A minibinder against translation initiation factor IF-2

The target is translation initiation factor IF-2 from a Candidatus Bathyarchaeota archaeon, possibly a single domain of the protein.

Target sequence: MGKLRIKTDKIGVVVKADTLGSLEALITELSKREVPVRLADIGDISKRDFIEAKVTAKEKPEYGVILGFNVRILPEAGEESSGVPVCIGNIIYRVVEDYVTWLKSKQEEKIKMIVSTLVFPGKLRILPGYVFRRSKPAIVGVEVLAGRIKPKEELMKDDGENIGSILQVQDKGKPIPEATKGMQVAISIDKAVIGRNIDEGSVLYVDIPEQHYKMFKQTYANILSAEEHAVLEEIAEIKRRRKALWGF

Starting binder sequence: MDLEKLRKFFDFSEKDMDYIMDVFEELLDLDDDEIYELFKEKMKKNPKFKENWYNYYYIFLEWKENR

Structure prediction before any mutation:
Amino acid sequence: MGKLRIKTDKIGVVVKADTLGSLEALITELSKREVPVRLADIGDISKRDFIEAKVTAKEKPEYGVILGFNVRILPEAGEESSGVPVCIGNIIYRVVEDYVTWLKSKQEEKIKMIVSTLVFPGKLRILPGYVFRRSKPAIVGVEVLAGRIKPKEELMKDDGENIGSILQVQDKGKPIPEATKGMQVAISIDKAVIGRNIDEGSVLYVDIPEQHYKMFKQTYANILSAEEHAVLEEIAEIKRRRKALWGF
Amino acid sequence: MDLEKLRKFFDFSEKDMDYIMDVFEELLDLDDDEIYELFKEKMKKNPKFKENWYNYYYIFLEWKENR
């Protein structure tokens, strides 16, 4: 029965090594990178090590990990291993680097997931003479003036009136997932009526949810270009004519 | 609707225009119930039109209504 070298109730990784010296070296390397340690002990990775990692994972998944040096996962621990990343190796700095690489990849995946749900700013103009269907849905040629547009995004007029959703975006007859500045594309809009709520030459904007605007102003400001920020503020100005505190 | 602008904006070749106009003319006199499925079927046979068939269906309806 191995002796615990570190055991706390704090959030942190689980560390296992074959000797006290290697355990301390691994802890030292983790300390340099400001990685908290919940449990550090000599011995192979046991069922309890997985349980401890899962406790941490509930609050901070980035630390719900087991790092091992010159150790193995015990056979009886296999049932508890599901969903717990394990970094095992025979070179101390590589075990730590493998963890750091895993952590970076998980953070990048998280950011990608969040970004994929954000509605980005976009500004477009209906090209005069390119009305292919007036309504139900309207199908029109447009030029993207700034930012981007995608299927399923909603559009609004320059007075803030919502005119429905983009059903499809196509470039030269081919459906595309996104159109950006300078592109001339066909779009279909489910609630637009040419000659009623919009006209040829009208300028339209992506109707951005209020919460997404706040995210672009705070945590995710770096993912927008200067031009996209400018369109975002045009959208906010339009929205604030209807709701003065929109986006606060 | 202006067929010349349709051709240019959707980048239809002469053969593409012949194909879609043949479909438009063939289906013109059919009942609405029959047109949707047949139009879909004919568009899906041609790689140029298959991914976007229902937009072309709506364009057909606009063309038919404004003849």

All structures and outcomes below are predictions from a structural model, unverified by experiment.

1. The thing to know about D to G at binder position 11 is that it greatly weakens the predicted interaction. In the starting design, the loop residue D11 rests against target K172. The variant cannot be placed reliably on the target. Glycine removes both the side chain and its negative charge beside a lysine, and it may also loosen the loop.

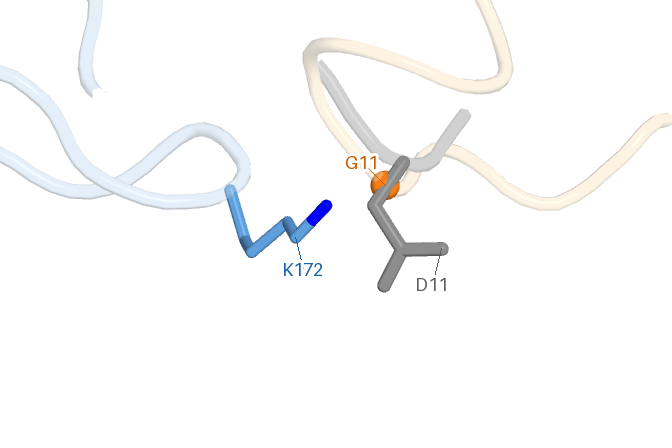
D to G at position 11 beside target K172, with the old side chain in gray, the new residue in orange and the target in blue. Throughout, dashed lines are the polar contacts of just the one model drawn; the text follows the consensus of the predictions, so the two can differ.

2. With L to F at position 61, the binder is expected to underperform the best design so far. Either residue at this position in helix 4 only grazes target R133. Elsewhere, binder F10 gains a backbone hydrogen bond with target G173 and binder I59 reaches target I139, so the contacts do not explain the loss.

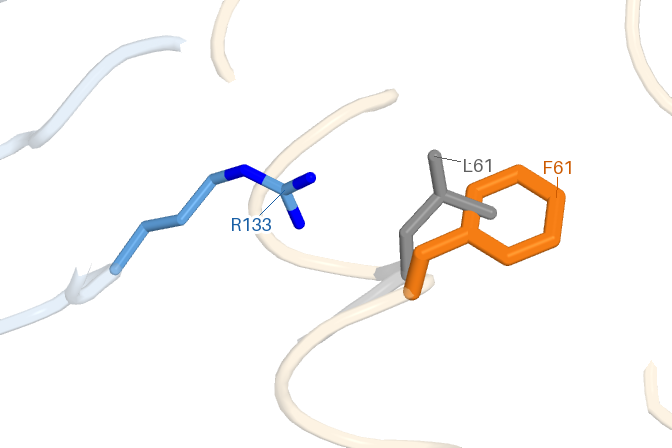
L to F at position 61, with target R133.

3. Consider E to L at position 62, which sharply worsens predicted binding. Binder E62, in helix 4, lies against target R133 and forms salt bridges with R133 and R134. Leucine offers these arginines no opposite charge, which probably explains why the variant finds no dependable binding position.

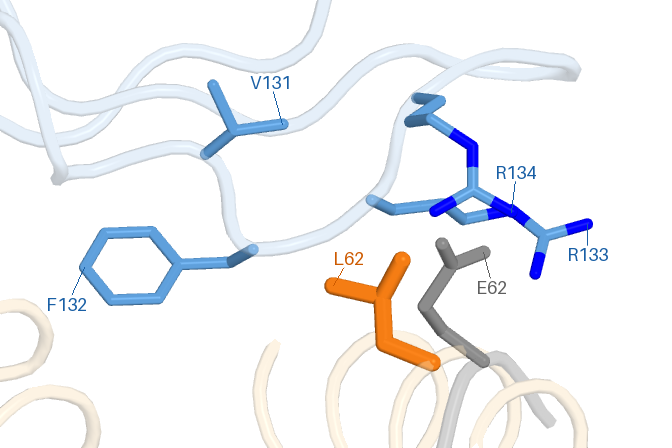
E to L at position 62, overlaid on the earlier design's pose, with target V131, F132, R133 and R134.

4. With F to W at position 10 and Y to F at position 58, the modelled hold on the target loosens greatly. Binder F10, in helix 1, sits against target F132, Q170, G173 and A186. Binder Y58, in helix 4, lies along target R133 and P137 and hydrogen-bonds to R133 through its backbone. The variant's placement is uncertain, and the effect of the larger ring at 10 cannot be separated from that of the missing hydroxyl at 58.

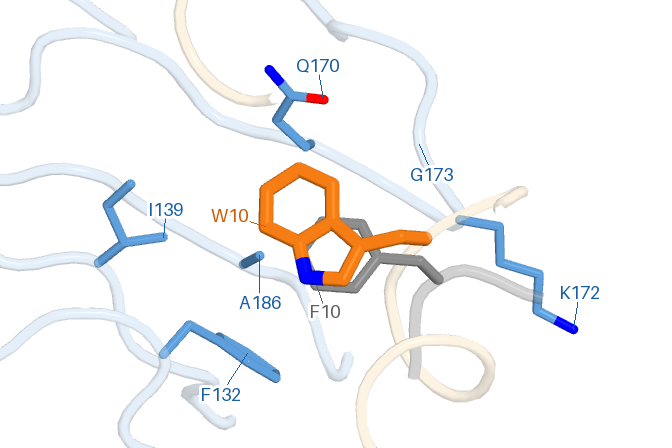
F to W at position 10, with target F132, I139, Q170, K172, G173 and A186.

5. The outcome of L to I at position 61 is a loss in predicted engagement of the target. Isoleucine, like leucine, merely brushes target R133. It branches close to the backbone and may suit the helix less well, but the contacts show no cause.

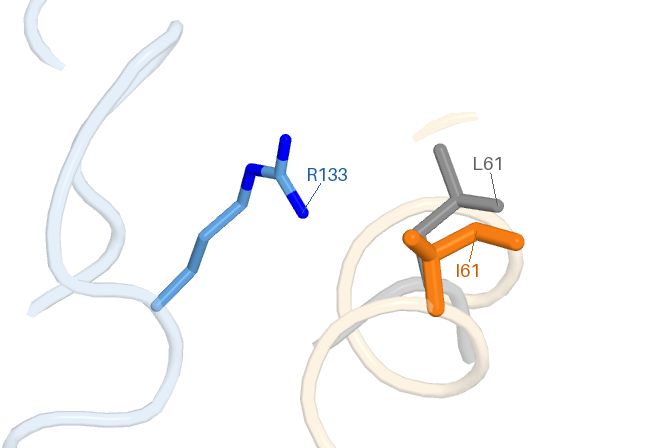
L to I at position 61, with target R133.

6. The variant with F to I at position 10 and Y to W at position 56 shows a large loss in predicted affinity. It replaces the ring that meets target F132 and A186, along with the helix 4 tyrosine that hydrogen-bonds to the backbone of target G173. No trustworthy complex emerges, and either substitution, or both, could be responsible.

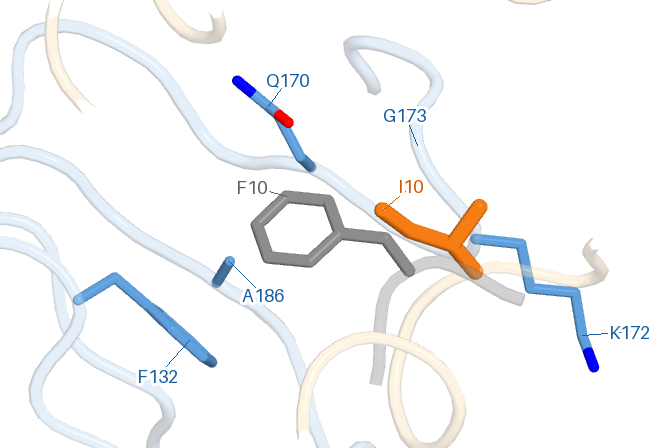
F to I at position 10, with target F132, Q170, K172, G173 and A186.

7. The thing to know about F to A at position 10 is that it severely weakens the modelled interaction. Binder F10 spans the space between target F132, Q170, G173 and A186, whereas the alanine variant has no well-defined placement. A methyl group is probably too short for this site.

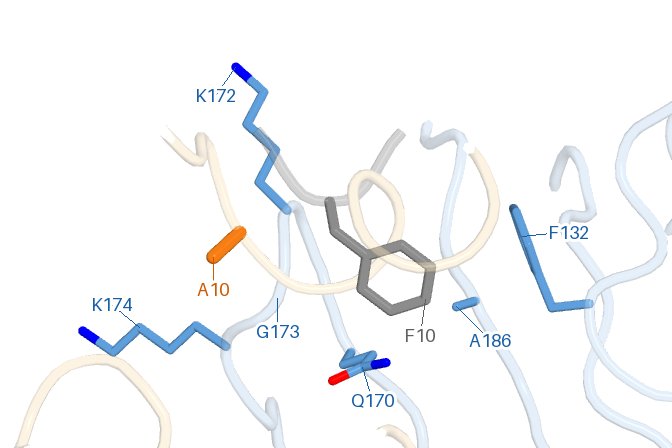
F to A at position 10, overlaid on the earlier design's pose, with target F132, Q170, K172, G173, K174 and A186.

8. With F to M at position 9, the binder is expected to outbind the best design so far. Binder F9, in helix 1, occupies a largely nonpolar patch formed by target L127, Y130, F132, G141, Q184, V185 and A186. Methionine gives up L127 and Q184 but keeps the rest, and binder K5 gains contact with target G129. A flexible chain may settle into this patch more comfortably than a rigid ring. M9 is carried forward.

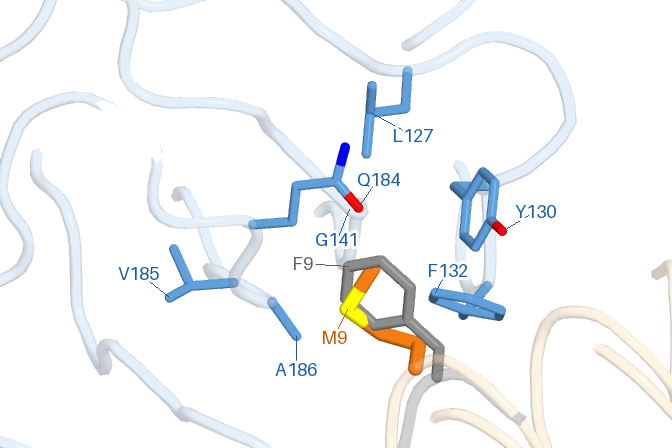
F to M at position 9, with target L127, Y130, F132, G141, Q184, V185 and A186.

9. Consider Y to V at position 58, which makes predicted binding much worse. The tyrosine covers target R133 and P137 while its backbone hydrogen-bonds to R133. With valine, the model cannot settle on a complex. This short side chain, branched next to the backbone, may both fall short of the target and disturb helix 4.

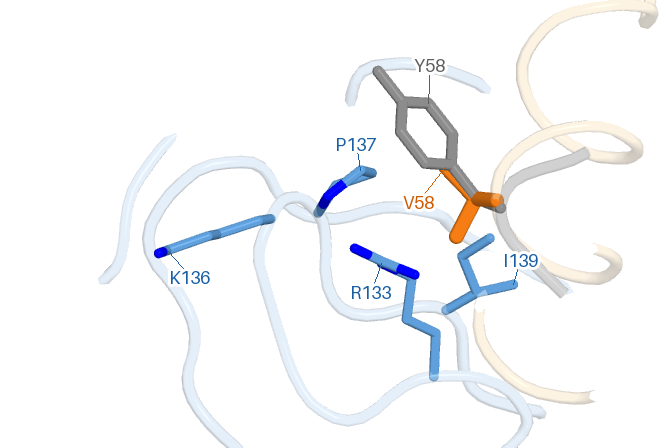
Y to V at position 58, with target R133, K136, P137 and I139.

10. With E to N at position 62, the computed hold on the target loosens drastically. The glutamate pairs with target R133 and R134, while the asparagine variant cannot be positioned with confidence. Asparagine is polar but shorter and neutral. Taken with the leucine result, this suggests that the site favors a negative charge with enough reach.

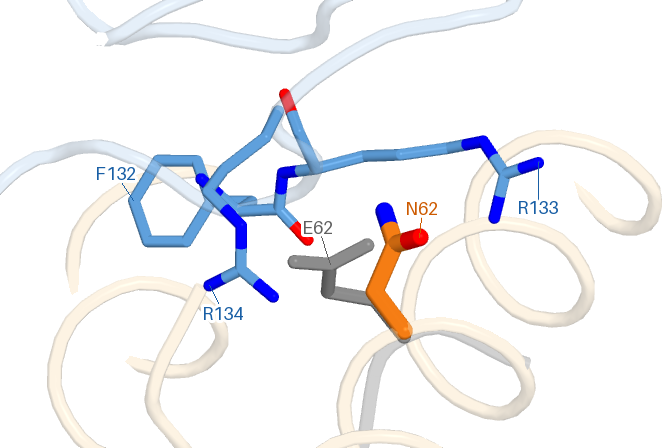
E to N at position 62, overlaid on the earlier design's pose, with target F132, R133 and R134.

11. The outcome of F to L at position 10 is a large loss in predicted engagement. In the best design so far, F10 contacts target F132 and A186. Leucine is also hydrophobic, yet yields no reliable bound arrangement. Nonpolar character alone appears insufficient, and the length or shape of the side chain probably matters.

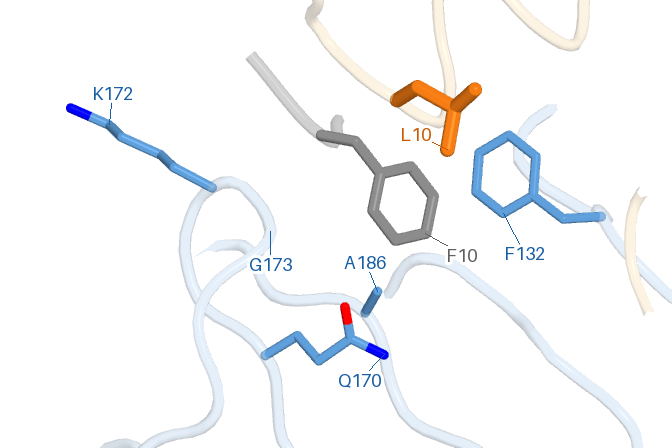
F to L at position 10, overlaid on the earlier design's pose, with target F132, Q170, K172, G173 and A186.

12. The variant with N to F at position 55 shows a gain in predicted affinity. Binder N55, in helix 4, hydrogen-bonds to target Q168. Phenylalanine trades that bond for broad contact with I139, Q168, Q170, A186 and S188, all on the target's strands. Covering this surface, including the nonpolar parts of the glutamines, seems to be worth more than the polar link. F55 joins M9 in the best design so far.

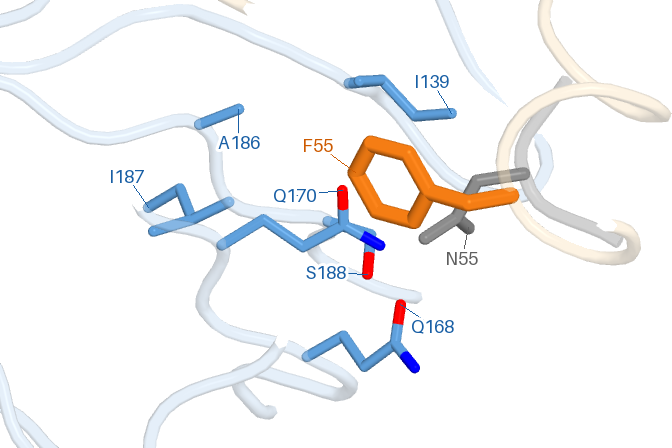
N to F at position 55, with target I139, Q168, Q170, A186, I187 and S188.

13. The thing to know about D to E at position 2 is that it weakens the predicted interaction. Binder D2, in the loop before helix 1, skims target G129, and the longer glutamate makes no lasting contact. So small a change at the interface hardly explains the result. Aspartate may be better at capping the start of the helix.

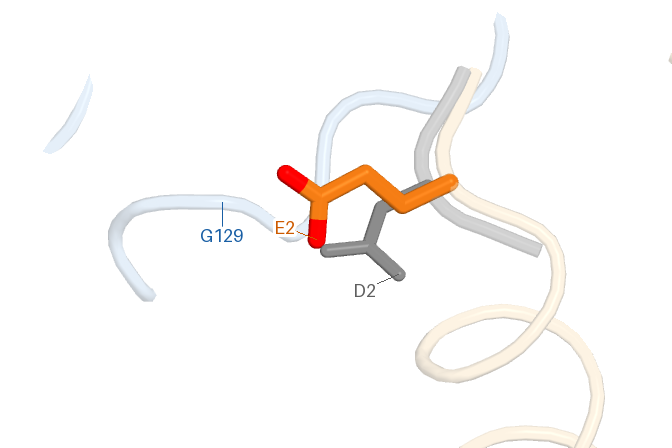
D to E at position 2, with target G129.

14. With K to E at position 8 and Y to L at position 58, the binder is expected to outbind the best design so far. In helix 1, K8 scarcely reaches target Y130, whereas E8 hydrogen-bonds to it. L58 keeps the backbone hydrogen bond to target R133 and the contacts with R133 and P137, and adds I139. Leucine is longer than valine and better suited to a helix, which may explain why it is accommodated. Meanwhile, binder N52 loses its close packing with target Q170, and binder F55 loses target A186 and S188. Neither substitution can be credited alone, and both are carried forward.

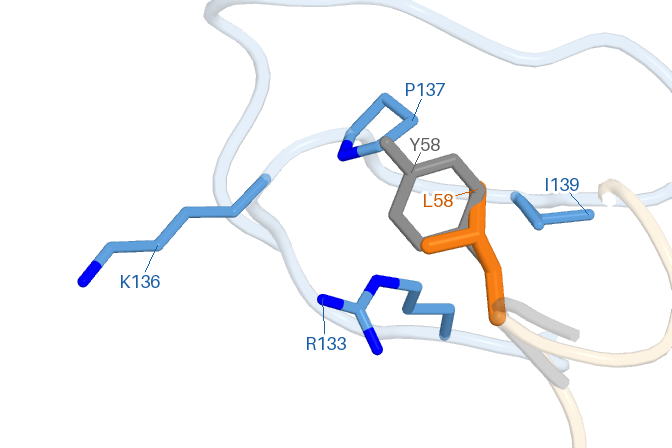
Y to L at position 58, with target R133, K136, P137 and I139.

15. Consider F to M at position 10, which leaves predicted binding about the same. F10 contacts target F132, G173 and A186, while methionine keeps only G173. Binder M9 also loses target G141, and binder F55 loses target Q168. The contacts do not explain this tolerance. Methionine's length and flexibility may serve where alanine and leucine do not, although those were tried before the substitutions at 8, 55 and 58. F10 is retained.

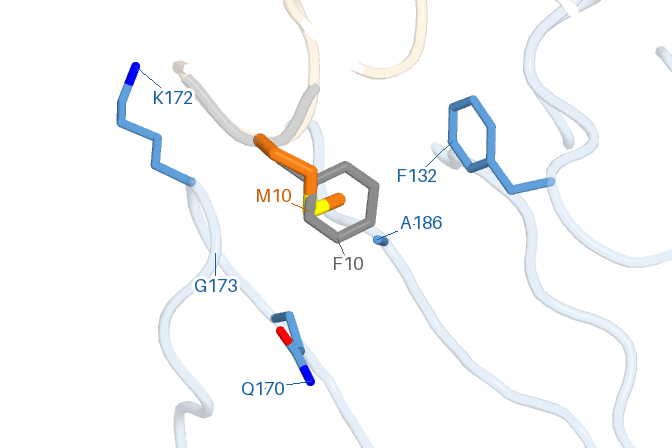
F to M at position 10, with target F132, Q170, K172, G173 and A186.

16. With I to L at position 59, the modelled hold on the target loosens. Binder I59, in helix 4, rests on target F132, and leucine keeps this contact while adding I139. However, binder N52 gains a hydrogen bond to target Q168 at the expense of one to the G173 backbone, and binder F55 loses Q168. The altered branching may shift neighboring residues into a poorer fit. I59 stays.

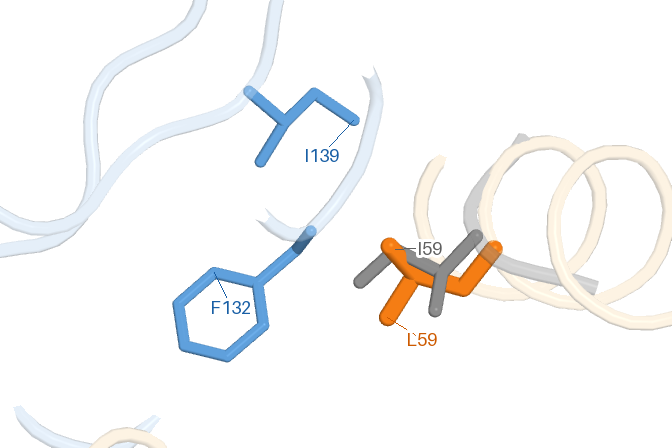
I to L at position 59, with target F132 and I139.

The best design overall is variant 14, which carries K to E at position 8, F to M at position 9, N to F at position 55 and Y to L at position 58. Its complex is modelled with confidence, and it is predicted to bind far better than the starting design.

Final binder sequence: MDLEKLREMFDFSEKDMDYIMDVFEELLDLDDDEIYELFKEKMKKNPKFKENWYFYYLIFLEWKENR

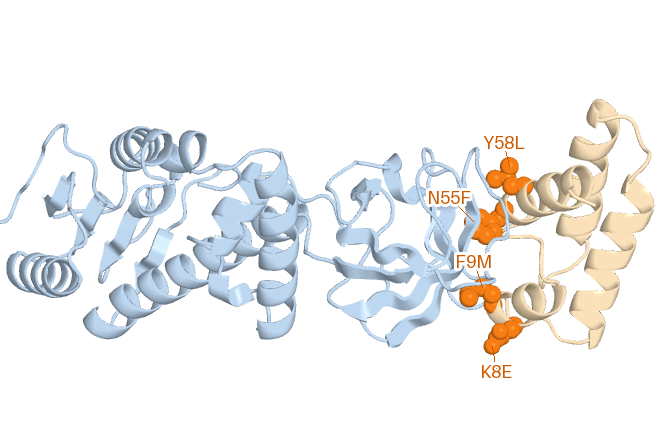
The whole final complex, with the target in pale blue, the binder in pale orange and the side chains that differ from the start as orange spheres.

The predictions favor a binder that surrounds target F132 and covers the adjoining strands with nonpolar side chains, mainly from helices 1 and 4. Binder M1, L6, M9, F10 and I59 all meet F132. Position 9 does better with flexible methionine than with phenylalanine, position 10 accepts phenylalanine or methionine, and position 59 prefers isoleucine to leucine. At 55, an aromatic ring over target I139, Q168 and Q170 is favored over a small amide. At 58, leucine fits against target R133, P137 and I139, at least alongside E8.

Around this core, the predictions favor polar partners: binder E8 for target Y130, binder D11 beside target K172, and binder N52 for target Q170 and the G173 backbone. Glutamate at 62 is strongly preferred near the target's arginines, although the final model shows it lying against F132 and R133 without the earlier salt bridges.

The substitutions to avoid, on these predictions, are alanine or leucine at 10, glycine at 11, valine at 58, and leucine or asparagine at 62. Tryptophan and isoleucine at 10 are suspect, but were tried only with a second substitution. Even the peripheral D2 and L61 are best kept, since every replacement tried there lowers predicted binding.